The target was the DUF4325 domain-containing protein from Pseudomonadota.

Target sequence: MSVFNIGQQFSNDPQGRYYSDGKGSGEEFREKHLKAKLSELASGETLTIILDDDVDGYGSSFLTEGFAGMVKYGYMKADVLLSKIQFKYSDSDFAFYEKKVRQYISEAKFDSKKYEPTKPFGAA

Starting minibinder sequence: MRKNRLRRGIDAVREEIGGNYSKLEPALRLVQSRANGGRMDSRAMDDLQIVREYLLEEEEEARQ

Computed backbone of the complex, before any changes:
């Protein structure tokens, strides 16, 4: 079992779509963390994502770009991504965020947009 | 006492609706305008989009 704790390992205030929106964006989460964690999984292994550790909520843009962006940019098909992720939270209100993430992934069109970073890192 | 962001948004909008879901869109606009003193803010819009989806799904489930 692999675990990623958003609040402890990424940001206690994840929000926004792109790097240009500031720290904690969906683009940052996906490109710097989620892709690598998913690629590290052994066959049949899932990634458990902790949603509510020092995070009091999520907006639609973060969830869409952070999770459904995996499908939109052609990194992983929706059914594969859905099979590889699980969510953990003690606050039952966060079940709705899990529902929306799974819905946004399901609705994303595979490889329908080319990824171009909104703020290049390491360029200068 | 520690309401999360989703619960706070739901409670605010639900109070404006008063049980009448036909008032959802005006209620969302009203709550949004109060939250920022009338200023449009992408973060508030993202939060209220989640609240909107919650309340529409709640209404749909109640009809079934």
């Amino acid at each position: 079992m692999s675990v990623f704790n958003i609040g402890q390992q990424f940001s206690n205030d994840p929000q926004g779509r792109y790097y240009s929106d500031g720290k904690g964006s969906g683009e940052e989460f996906r490109e710097k963390h989620l892709k690598a964690k998913l690629s590290e999984l052994a066959s049949g292994e899932t990634l458990t994502i902790i949603l509510d550790d020092d995070v009091d909520g999520y907006g639609s843009s973060f969830l869409t770009e952070g999770f459904a962006g995996m499908v939109k940019y052609g990194y992983m098909k929706a059914d594969v991504l859905l099979s590889k992720i699980q969510f953990k939270y003690s606050d039952s209100d966060f079940a709705f965020y899990e529902k929306k993430v799974r819905q946004y992934i399901s609705e994303a069109k595979f490889d329908s947009k080319k990824y171009e970073p909104t703020k290049p890192f390491g360029a200068a | 006492m520690r309401k999360n962001r989703l619960r706070r948004g739901i409670d605010a909008v639900r109070e404006e609706i008063g049980g009448n879901y036909s008032k959802l869109e005006p209620a969302l606009r009203l709550v949004q305008s109060r939250a920022n003193g009338g200023r449009m803010d992408s973060r508030a819009m993202d939060d209220l989009q989640i609240v909107r989806e919650y309340l529409l799904e709640e209404e749909e489930e109640a009809r079934q």

All structures and binding effects below were computed, not measured.

The first step was R29Y, in helix 2 of the binder, where Arg29 had no steady contact with the target. The edit was predicted to benefit binding, and this design became the reference, the best so far and the base for further edits. Tyr29 made no steady contact either, although binder Arg43 now rested against target Gln15. Any effect was probably indirect.

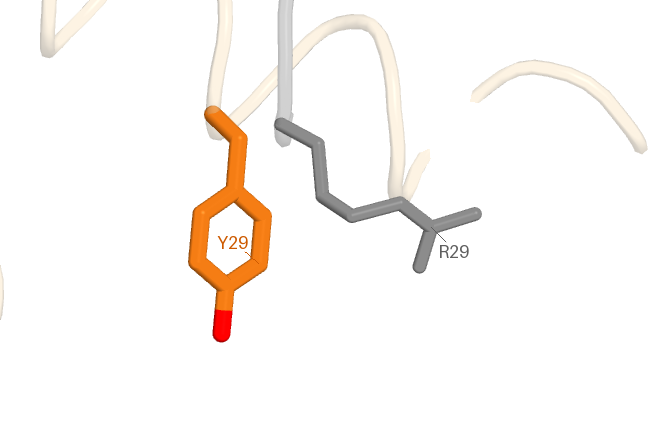
R29Y, with the old side chain gray and the new one orange; target residues are blue in close-ups, but none is near enough here. Only one of the repeated predictions is pictured each time, with dashes for its possible hydrogen bonds; the text goes by what most predictions agree on, which may be fewer bonds.

N4S changed binder loop residue Asn4, which hydrogen-bonded to target Asp91 and Asp93 and lay against Asp93 and Phe94. In the model it appeared to enhance binding, and it was kept. Ser4 retained only the hydrogen bond to Asp93. Binder Arg5 lost its salt bridge to target Asp13 in favor of Asp56, and binder Ile50 packed against target Tyr97. The smaller side chain may have let the start of helix 1 settle better.

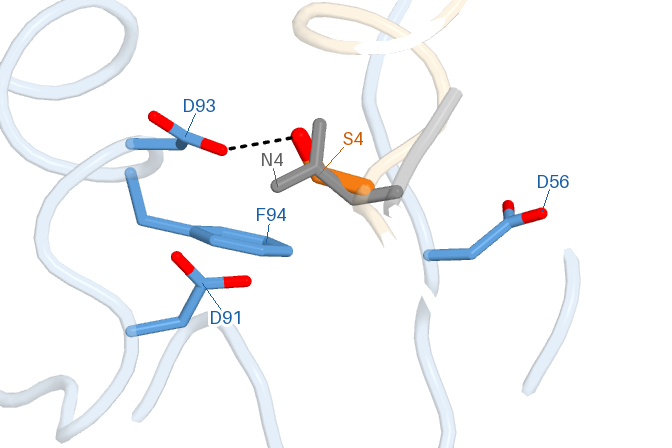
N4S, with target Asp56, Asp91, Asp93 and Phe94.

G9F put an aromatic ring on helix 1 in place of Gly9, which made no lasting target contact. It was computed to be binding-neutral, and the reference stayed. Phe9 found no partner on the target, and binder Ile50 lost its contact with target Tyr97.

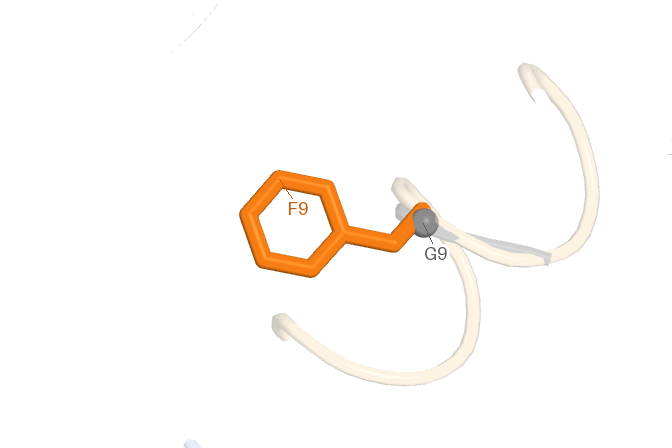
G9F, with no target residue close enough to draw.

A62R replaced Ala62, near the end of helix 3 and outside the interface. The edit was predicted to be neutral for binding and was not kept. Arg62 did not engage the target either, which likely left its charge with little to do.

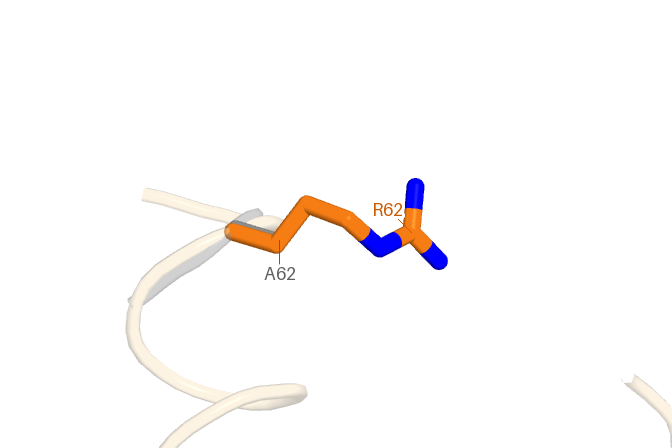
A62R, with no target residue within drawing range.

The next step was S4E+R43Q+E53D+Y54W. Binder Ser4 had hydrogen-bonded to target Asp93, while in helix 3, Arg43 touched target Asp13 and Gln15, Glu53 bonded to target Lys100 and Tyr104, and Tyr54 lay against target Phe96. As modeled, the set appeared to impair binding severely and was dropped. The binder could not be placed reliably, so no new contacts could be read and no single edit blamed.

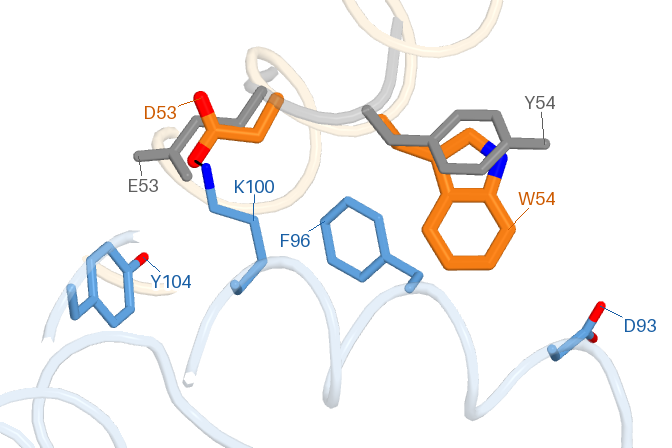
E53D+Y54W, with target Asp93, Phe96, Lys100 and Tyr104.

R7L removed the charge of Arg7 in helix 1, which lay against target Asp93 and formed a salt bridge with it. This was a large predicted loss for binding. Leu7 still touched Asp93, as binder Ser4 now did more closely, and binder Leu6 gained a backbone hydrogen bond to target Tyr97. The likely cost was a nonpolar side chain covering a carboxylate without offering it a polar partner.

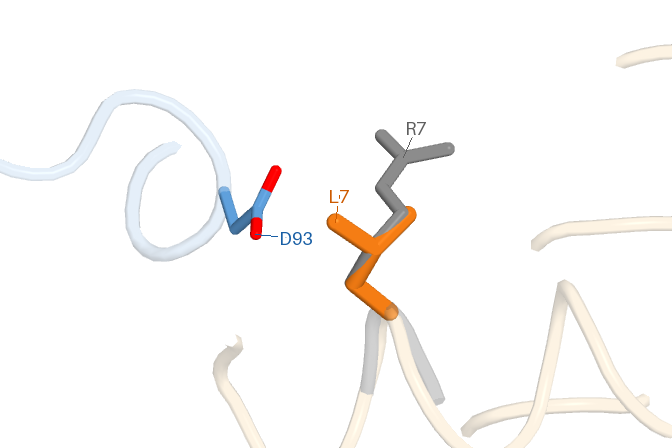
R7L, with target Asp93.

S4R+E53D+E57L+E61F altered binder Ser4, a partner of target Asp93, and a row of glutamates on helix 3. Of these, Glu53 had bonded to target Lys100 and Tyr104, Glu57 had touched target Phe96 and paired with Lys99 and Lys100, and Glu61 had paired with target Lys99. The combination was predicted to be highly detrimental to binding.

The binder sat differently, with Arg4 lacking a steady contact, Asp53 bonded to target Ser61, and Phe61 against target Asp93 and Phe96. Its Leu57 lay among target Gly59, Ser60, Phe96, Tyr97 and Lys100. Losing the salt bridges to the lysines may have let helix 3 shift, though the edits were not tested separately.

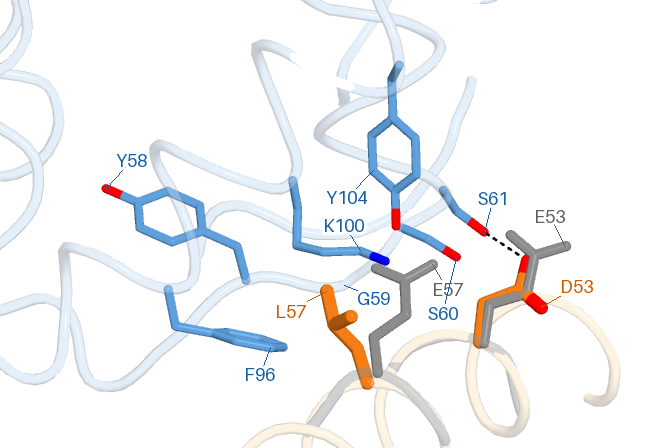
E53D+E57L, with the earlier binder overlaid on the variant's pose and target Gly59, Ser60, Ser61, Phe96 and Lys100 among the residues drawn.

L6P replaced Leu6 of helix 1, which nestled against target Phe96 and Tyr97. It appeared to weaken modeled binding greatly, and no dependable bound arrangement emerged. Proline has less hydrophobic reach and no backbone NH, so it may have both given up the aromatic contacts and distorted the helix.

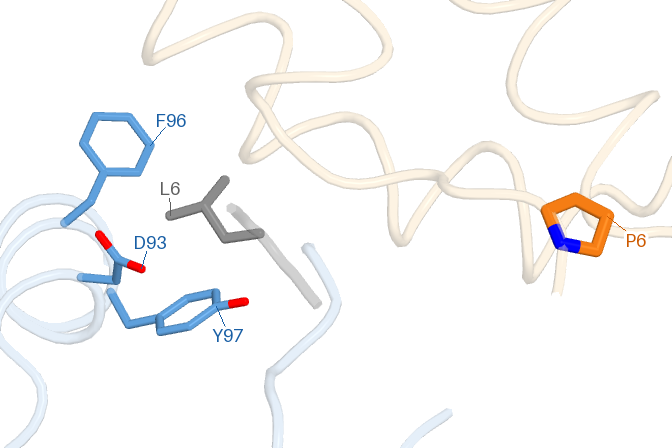
L6P overlaid on the reference pose, with target Asp93, Phe96 and Tyr97.

R7H returned to binder Arg7 and its salt bridge with target Asp93. It was a computed loss for binding, though milder than R7L. His7 touched Asp93 and hydrogen-bonded to it, but the bulky, mostly uncharged ring was perhaps a poorer fit than flexible arginine.

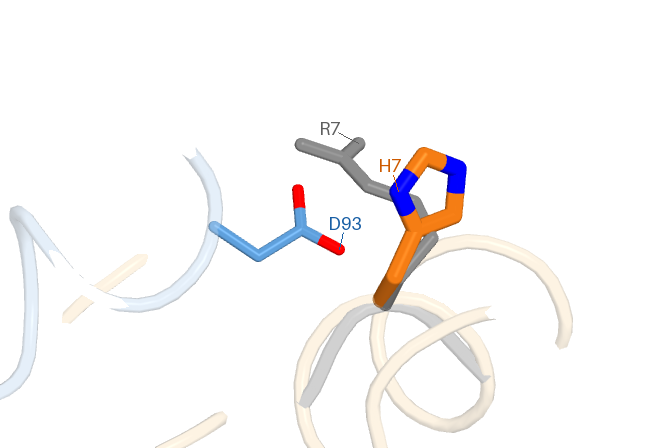
R7H, with target Asp93.

S4E, now on its own, changed the binder serine that hydrogen-bonded to target Asp93. It was predicted to be strongly detrimental to binding, and the binder's position became uncertain. Repulsion from target Asp91 and Asp93 was a plausible cause. This edit could have sufficed to spoil the earlier set containing it, although that did not clear the others.

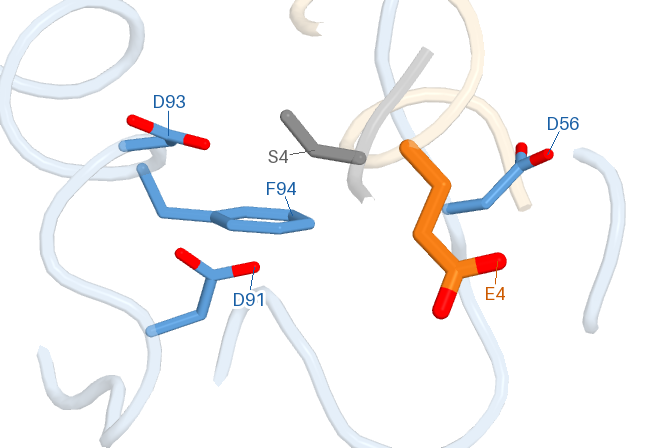
S4E overlaid on the reference pose, with target Asp56, Asp91, Asp93 and Phe94.

In R5Y+R7K+R43Q+E57R, every replaced residue had formed a salt bridge. Binder Arg5 had paired with target Asp56 and also bonded to the backbone of Gly57. Binder Arg7 and Arg43 had paired with target Asp93 and Asp13 respectively, and binder Glu57 with target Lys99 and Lys100. In the model the set appeared to impair binding sharply, leaving no trustworthy placement. Poorer charge matching was a likely reason, but no edit was isolated.

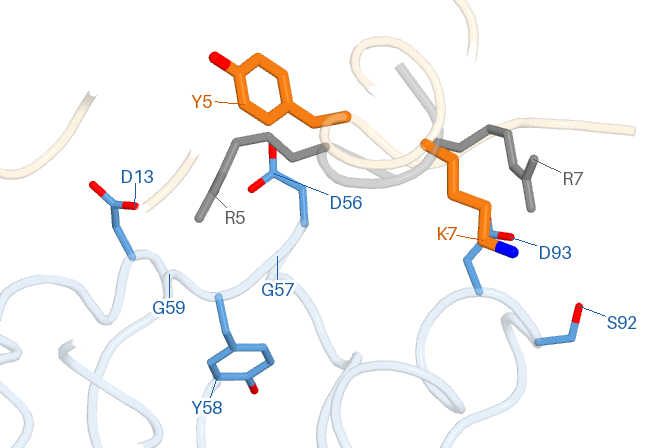
R5Y+R7K overlaid on the reference pose, with target residues including Asp13, Asp56, Gly57 and Asp93.

G9F+E15A+Q32L+E59R spanned all three binder helices, at positions with no steady target contact. It was a predicted gain for binding and became the reference. None of the new side chains engaged the target. The backbone of binder Asp46 gained a hydrogen bond to target Ser60, while binder Ile50 lost touch with target Tyr97. These contacts did not clearly explain the gain. G9F alone had been neutral, which pointed to the other edits or to the combination.

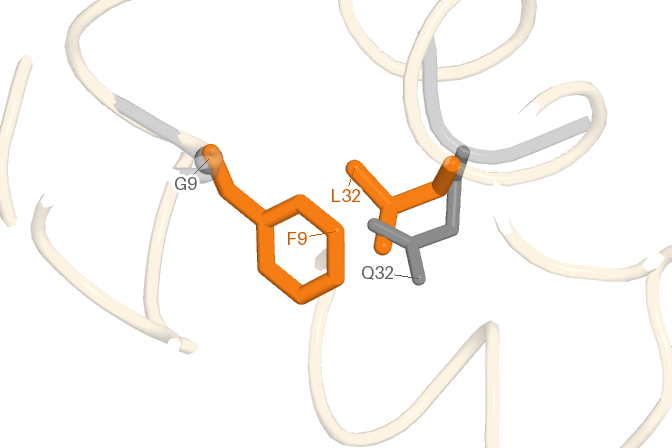
G9F+Q32L, with no target residue near enough to show.

D46T changed Asp46 of helix 3, which lay against target Gly59 and Ser61 and hydrogen-bonded to Ser60 and Ser61. The edit was predicted to be detrimental to binding. Thr46 still bonded to both serines but no longer packed against Ser61. The serines begin a target helix, where a negative charge is generally favorable, so neutral threonine may have been a weaker partner.

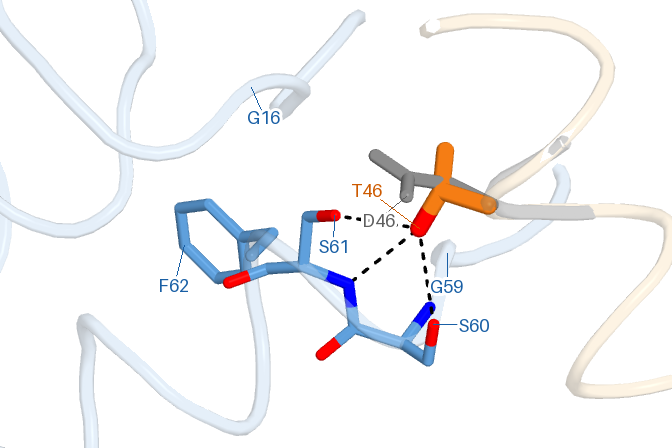
D46T, with target Gly16, Gly59, Ser60, Ser61 and Phe62.

E53Q took the charge from binder Glu53, which formed a salt bridge with target Lys100 and a hydrogen bond with Tyr104. It appeared to leave modeled binding unaffected and was not carried forward. Gln53 hydrogen-bonded to both residues and touched target Phe96, and binder Gln49 gained a hydrogen bond to target Ser60. Reach and hydrogen bonding seemed to matter more here than charge.

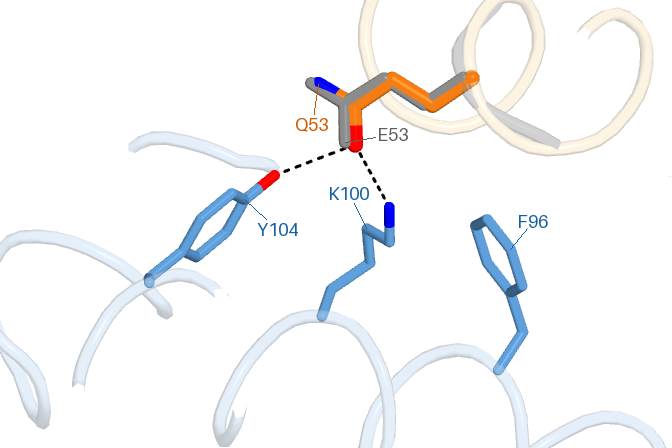
E53Q, with target Phe96, Lys100 and Tyr104.

R7S put a small polar residue in place of binder Arg7, the salt-bridge partner of target Asp93. It was binding-neutral in the prediction, so arginine stayed. Ser7 hydrogen-bonded to Asp93, suggesting that a well-fitting polar group could stand in for the charge, as leucine could not. Histidine had also made this bond, so the contacts did not fully explain why it fared worse, though bulk may have mattered.

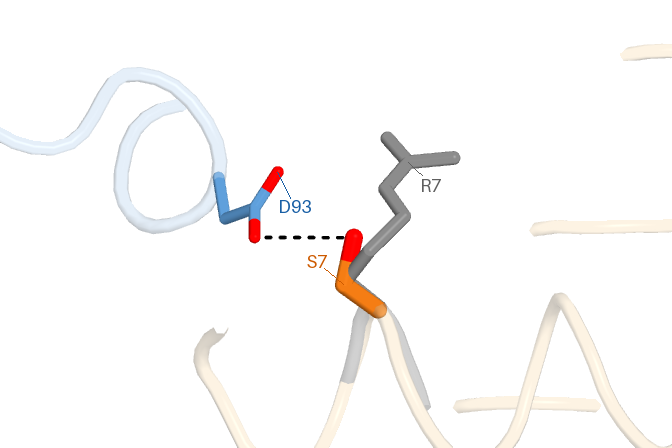
R7S, with target Asp93.

I50S replaced Ile50 of helix 3, which packed against target Gly59, Ser60 and Phe96. It was predicted to be detrimental to binding. Ser50 kept only the Phe96 contact. Binder Asp46 rearranged its bonds with the target serines, binder Gln49 lost contact with target Ser60, and binder Arg5 lost its bond to target Gly57. The hydrophobic bulk of isoleucine probably helped seat the surrounding interface.

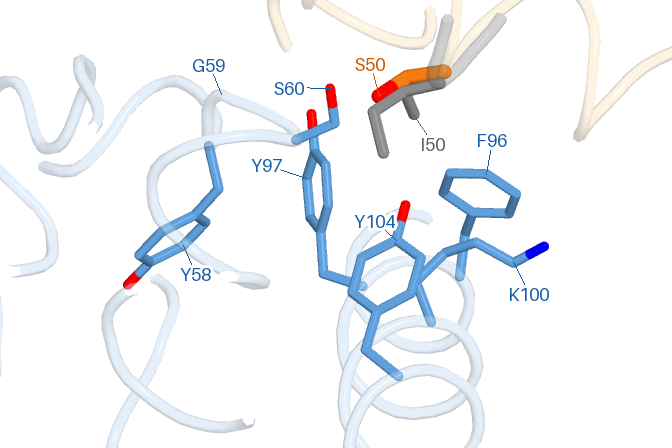
I50S, with target residues including Gly59, Ser60, Phe96 and Tyr97.

The best design overall carried N4S+G9F+E15A+R29Y+Q32L+E59R and was predicted to bind far better than the start, with a confidently modeled interface.

Final sequence: MRKSRLRRFIDAVRAEIGGNYSKLEPALYLVLSRANGGRMDSRAMDDLQIVREYLLEEREEARQ

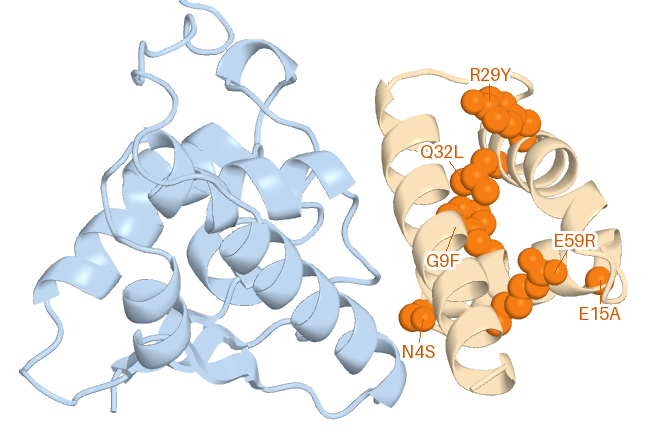
The final complex, with the target pale blue, the binder pale orange and side chains that differ from the start as orange spheres.

Overall, the predictions favored a hydrophobic center flanked by matched charges. Binder Leu6, Ile50 and Tyr54 covered target Phe96, with Leu6 also reaching Tyr97. Binder Arg5 and Arg8 met target Asp56, Arg43 met target Asp13, and Glu57 and Glu61 met the target's Lys99 and Lys100 patch, although none of these charges was tested alone. Target Asp93 was best served by serine at binder position 4 and arginine or serine at 7. Aspartate was preferred at position 46, against target Ser60 and Ser61, while glutamate or glutamine at 53 suited target Lys100 and Tyr104.

The models argued against glutamate at binder position 4, proline at 6, leucine or histidine at 7, threonine at 46, serine at 50, and removing several salt bridges at once. Apart from N4S, they favored keeping the contact residues and editing outside the interface.